# Editing a minibinder against KHNYN

The target is the RNase NYN domain of human KHNYN.

Target sequence: LRHIVIDGSNVAMVHGLQHYFSSRGIAIAVQYFWDRGHRDITVFVPQWRFSKDAKVRESHFLQKLYSLSLLSLTPSRVMDGKRISSYDDRFMVKLAEETDGIIVSNDQFRDLAEESEKWMAIIRERLLPFTFVGNLFMVPDDPLGRNGPTLDE

Starting binder: MELSEKELEEIMKKVKNEARKKGIIIDSLKQLLKYMDTPEFKKYKEPMIKYIEKSIKEDFGFLSKDR

Predicted structure:
Amino acid sequence: LRHIVIDGSNVAMVHGLQHYFSSRGIAIAVQYFWDRGHRDITVFVPQWRFSKDAKVRESHFLQKLYSLSLLSLTPSRVMDGKRISSYDDRFMVKLAEETDGIIVSNDQFRDLAEESEKWMAIIRERLLPFTFVGNLFMVPDDPLGRNGPTLDE
Amino acid sequence: MELSEKELEEIMKKVKNEARKKGIIIDSLKQLLKYMDTPEFKKYKEPMIKYIEKSIKEDFGFLSKDR
């Protein structure tokens, strides 16, 4: 089975209807892949989401994921003029490249795809979009045959 | 074999801290379990796997089970 790289912020905001960061959404996504036999699961969450001012709903799910070693924390926001959003996206794409993994996100990573032909290929072949219907996490029904990545390799 | 949840969490923290002292960053469950193949932690590997499976089933098991 392939490594599953979950874009924690994207998943949490989609479950939170773009109004709040929902830790519950992340937990649901992790369980979805776990129930299907995946064990190499890494959730990327920005480090600042662990601060008191982060406004994370149901943060106990996020804390539990961290305690189980399922989270990797990405560097914080602007410090010394650094471009945090570009840095976060690059980190996820680089990990998927290194691990031959699948990126779970509805972000299209357009800036990175335009920057590099190899990253464009990774984004086209290994980006797995998803949706929520309430608490039901869903991915495309044919990730191999039309436009989705393969999960079963 | 019958380690408490608190004991297993402390072992997990100890594994990560000892790896960090050697310059090794554990960023995934796979890396954690690989480091636990060392003689110091090998006996805890199976209980740790069971704890993680139990936690996912108990803490997350009913959040999306209406399919």

All structures and outcomes here come from a prediction model and its interface score, and none is confirmed by experiment.

## Step 1

What do binder edits M12Y, L29Y and L63W do? M12 rests on target L68, L29 on target W34 and S69, and L63 on target R24, I28 and F61.

The variant is inferior by the score and is dropped. It cannot be placed reliably on the target, so crowding by the larger rings is only a guess.

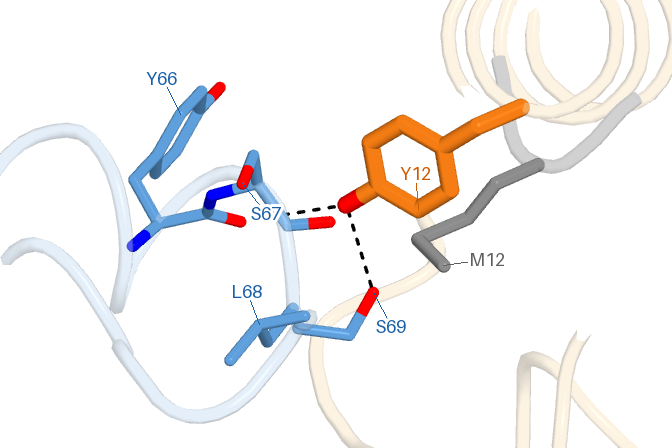
M12Y near target Y66, S67, L68 and S69, with the old side chain gray, the new one orange and target residues blue. Only one of the repeated predictions is pictured each time, with dashes for its possible hydrogen bonds; only those that persist from model to model count as bonds in the text.

## Step 2

How do D59Q, L63A and D66N fare? D59 forms a salt bridge with target K64, L63 lies against target R24, I28 and F61, and D66 has no stable partner.

The score is about level, so the starting design stays. Q59 meets target Q31, A63 loses contact, and N66 hydrogen-bonds to target N135. Gains may offset losses.

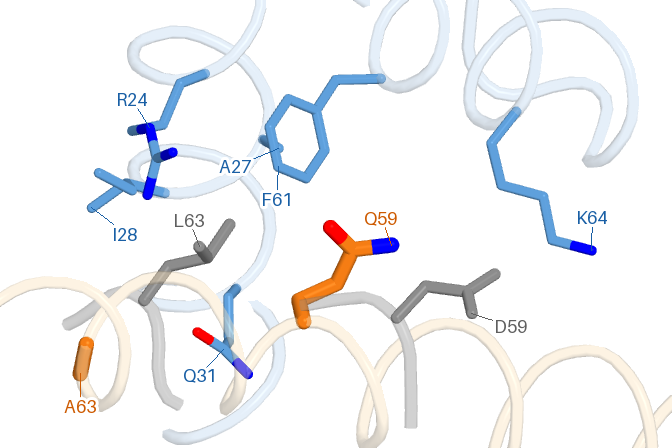
D59Q and L63A with target R24, I28, Q31, F61 and K64.

## Step 3

What follows from M12H, L29E, Y51E and L63H? M12, L29 and L63 sit as in step 1, while Y51 touches target L68 and hydrogen-bonds to target K64.

The result roughly ties, and nothing is kept. The binder docks differently, with H12 on target F50 and S51 and E29 paired with target R90, so this says little about the original site.

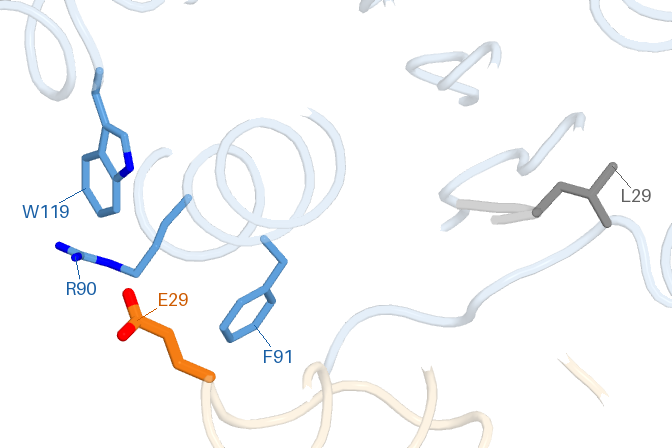
L29E near target R90, F91 and W119, with the old binder overlaid on the new pose.

## Step 4

What happens with M12L and D27L? M12, in helix 1, rests on target L68, and loop residue D27 grazes target T42, L71 and S72.

Slightly superior by the score, this becomes the best design so far. L12 retains its contact, while L27 reaches target L95 and makes a backbone hydrogen bond to target T42. An uncharged side chain may seat the loop better, though neither edit is tested alone.

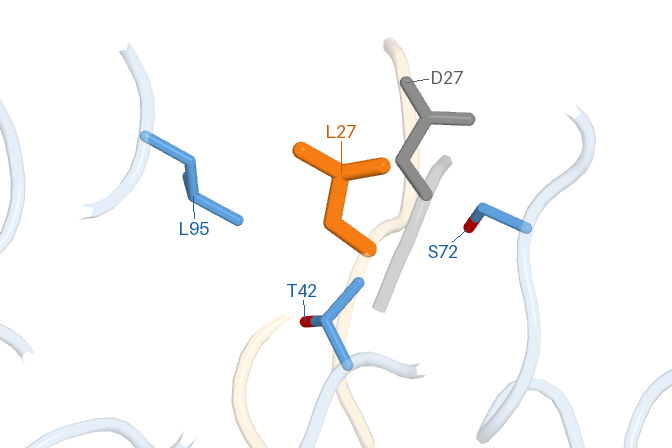
D27L with target T42, S72 and L95.

## Step 5

How do K16R, D59H and R67N compare? K16 hydrogen-bonds to the backbone of target Y66, D59 now only brushes target F61 and K64, and R67 is free of the target.

The score barely moves, and the edits are dropped. R16 hydrogen-bonds to target S69 and H59 leans on target K64, but binder L29 and L63 lose some packing, perhaps cancelling any gain.

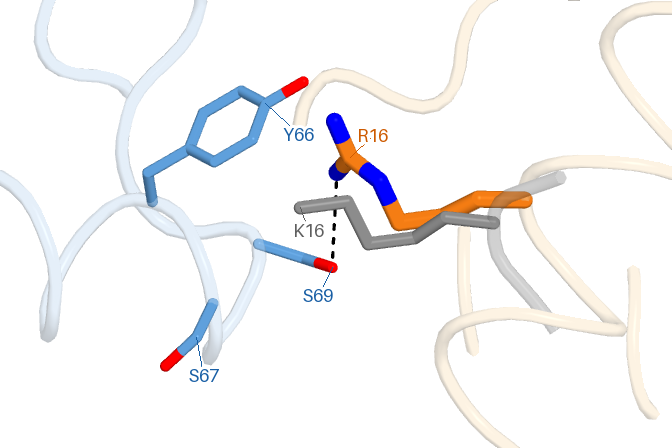
K16R with target Y66, S67 and S69.

## Step 6

What if L29R joins K16R, D59H and R67N? L29, in helix 2, lies against target W34.

Again the score is about even, and nothing carries forward. R29 hydrogen-bonds to the backbone of target R39, and binder E5 pairs with target K64. Hydrogen bonds lost elsewhere may balance these.

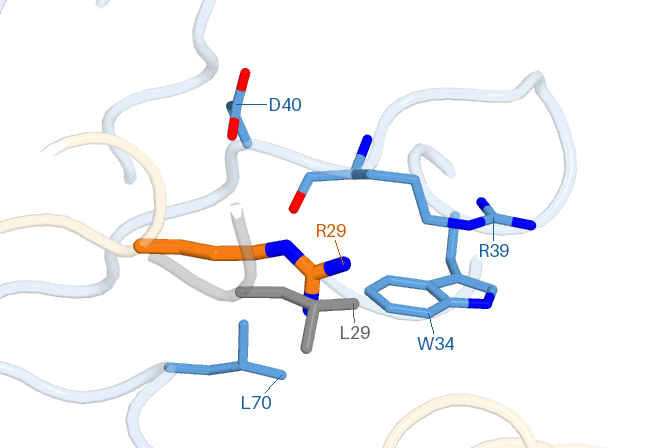
L29R with target W34, R39, D40 and L70.

## Step 7

What does Y35F do alongside D59H and R67N? Of the old residues, only D59 reaches the target, lightly.

The variant roughly matches the best design so far, which stays. F35 makes no lasting contact, so the missing hydroxyl probably matters little, and H59 again meets target K64.

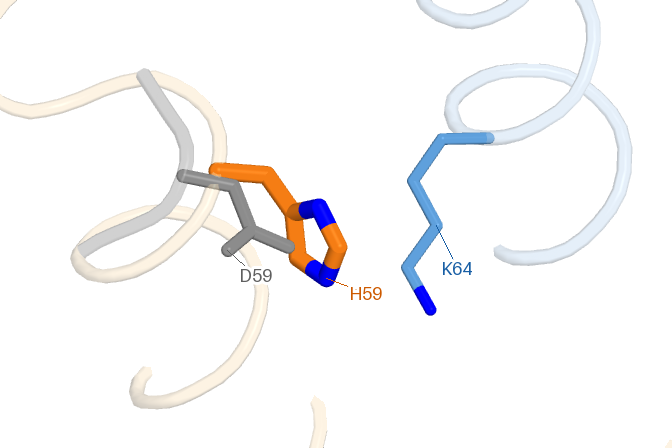
D59H with target K64.

## Step 8

What comes of L12T, R20W and F60V? L12 touches target L68, R20 skims target Y66, and F60 nestles among target A27, Q31, F61 and L65.

By the score this is slightly inferior, and it is discarded. V60 retains only target Q31, T12 grazes target S67 and S69, and W20 finds no partner. The smaller side chains at 12 and 60 plausibly cover less nonpolar surface.

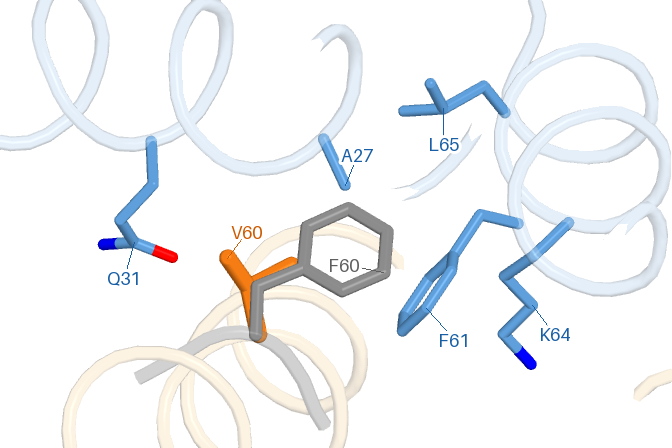
F60V with target A27, Q31, F61, K64 and L65.

## Step 9

Where do N17K, L29R, D59H and R67N lead? L29 contacts target W34, D59 brushes target F61 and K64, and N17 and R67 lack partners.

The score is essentially unchanged, so none is kept. N67 hydrogen-bonds to target D35, while R29 lies against target R39, where repulsion between positive charges may offset the packing.

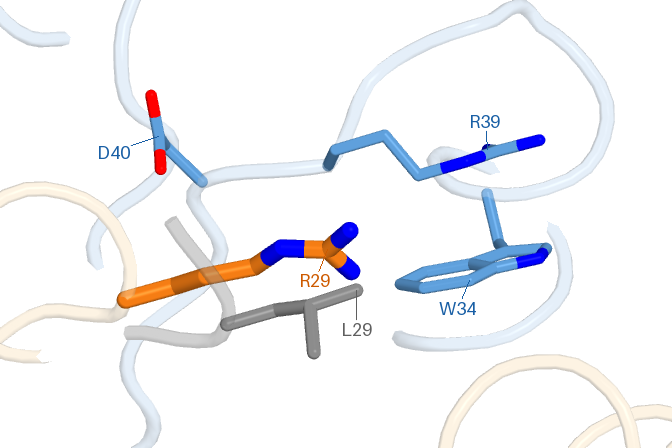
L29R with target W34, R39 and D40.

## Step 10

What does T38R do alongside D59H and R67N? Loop residues T38 and R67 make no lasting contact, and D59 only light ones.

This design is slightly superior by the score, and all three edits are kept. H59 rests on target K64, and binder E53 forms a salt bridge with target R39. Both contacts also occur in tied variants, and R38 has no partner, so the contacts leave the gain unexplained.

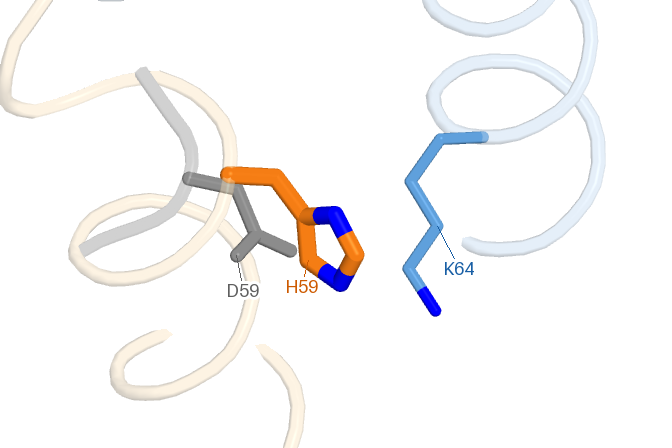
D59H beside target K64.

## Step 11

How do L8G, K16R, L29R and D37E fare? K16 bonds to the backbone of target Y66, L29 touches target W34 and R39, and L8 and D37 lack partners.

The combination is superior by the score and becomes the best design so far. R16 lies on target Y66 and R29 on target R39. Binder E5 joins E9 in pairing with target K64, and binder I56 gains target L68. These additions may help, but both arginines appeared in tied variants, so no single edit earns the credit.

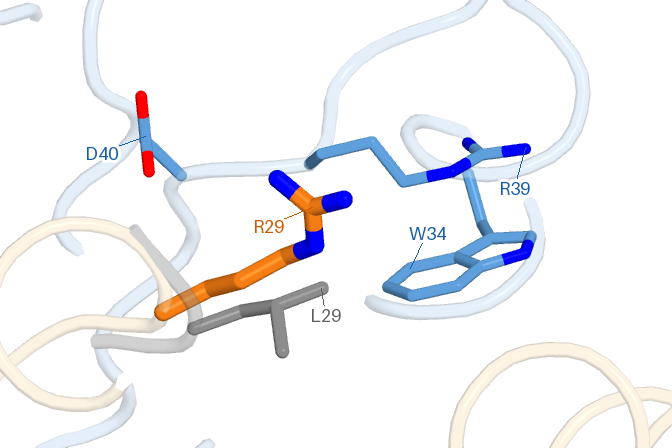
L29R beside target W34, R39 and D40.

## Step 12

What do K21E, L27Q, R29L and H59D bring? K21 has no partner, L27 contacts target T42 and F44, R29 target R39, and H59 target K64.

They prove inferior by the score and are dropped. L29 regains target W34, but Q27 and D59 make only glancing contact, and binder E5 loses its salt bridge. A loosened loop may be part of the cause.

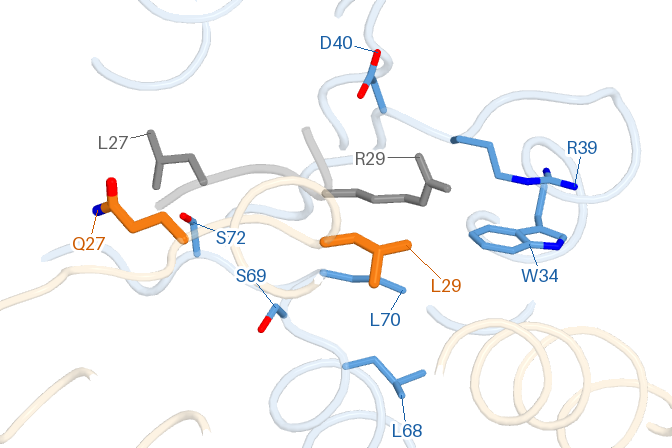
R29L and L27Q with target W34, R39, S69, L70 and S72.

## Step 13

What happens with E5P and E9Q? Both glutamates, in helix 1, form salt bridges with target K64.

Far inferior by the score, the pair is discarded. P5 loses contact, and Q9 turns to the backbone of target S67. Removing both charges is a likely cause, and proline may also disturb the helix.

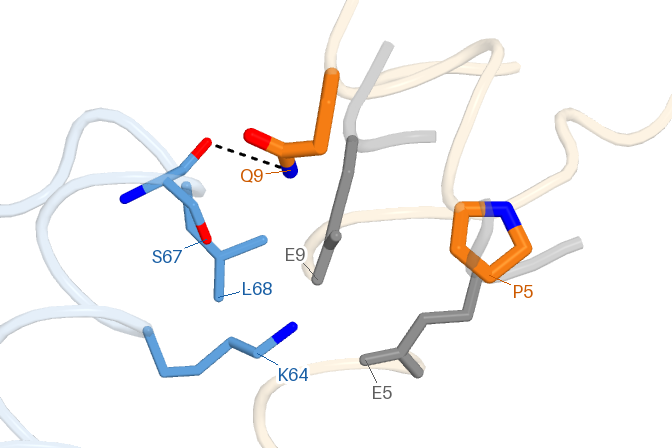
E9Q and E5P with target K64, S67 and L68.

## Step 14

How do R16K, L32F, H59D and S64K compare? R16 touches target Y66, L32 target S69, and H59 target K64, while binder S64 hydrogen-bonds to target D35.

The variant is far inferior by the score and is not kept. Binder D59, K64 and R29 gain salt bridges with target K64, D35 and D40, respectively. However, binder E5 and F60 both lose target K64, which may contribute, though the contacts hardly explain so large a drop.

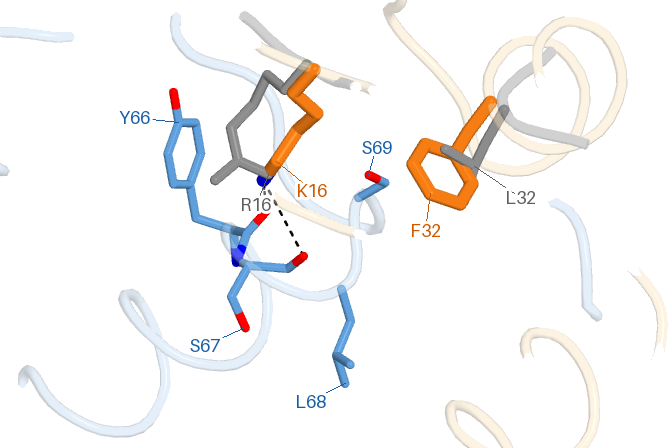
R16K and L32F with target Y66, S67, L68 and S69.

## What the predictions favor

The overall best comes from step 11 and carries L8G, M12L, K16R, D27L, L29R, D37E, T38R, D59H and R67N. It is far superior to the start by the score, with moderate confidence in its predicted interface.

Final binder: MELSEKEGEEILKKVRNEARKKGIIILSRKQLLKYMERPEFKKYKEPMIKYIEKSIKEHFGFLSKDN

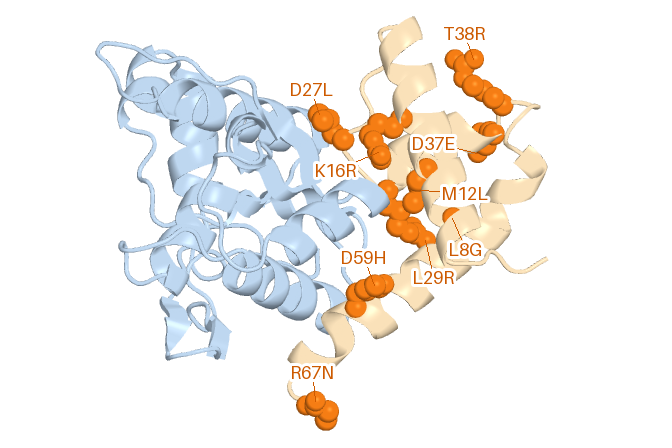
The final complex, with the target pale blue, the binder pale orange and side chains that differ from the start as orange spheres.

The predictions favor a nonpolar face on helix 3: I52 and I56 against target W34, and F60 and L63 around target A27 and F61. Leucines suit position 12, on target L68, and position 27, near target T42 and F44.

Around this core, they favor glutamates at 5 and 9 and histidine at 59 beside target K64, with E53 pairing with target R39. Arginines at 16 and 29 fit, but accompany a gain only in one combination.

The changes to avoid, all tested only in groups, are removing the charges at 5 and 9, shrinking 12 and 60, placing glutamine at 27, and putting large aromatics at 12, 29 and 63 together. Extra salt bridges do not guarantee stronger predicted binding.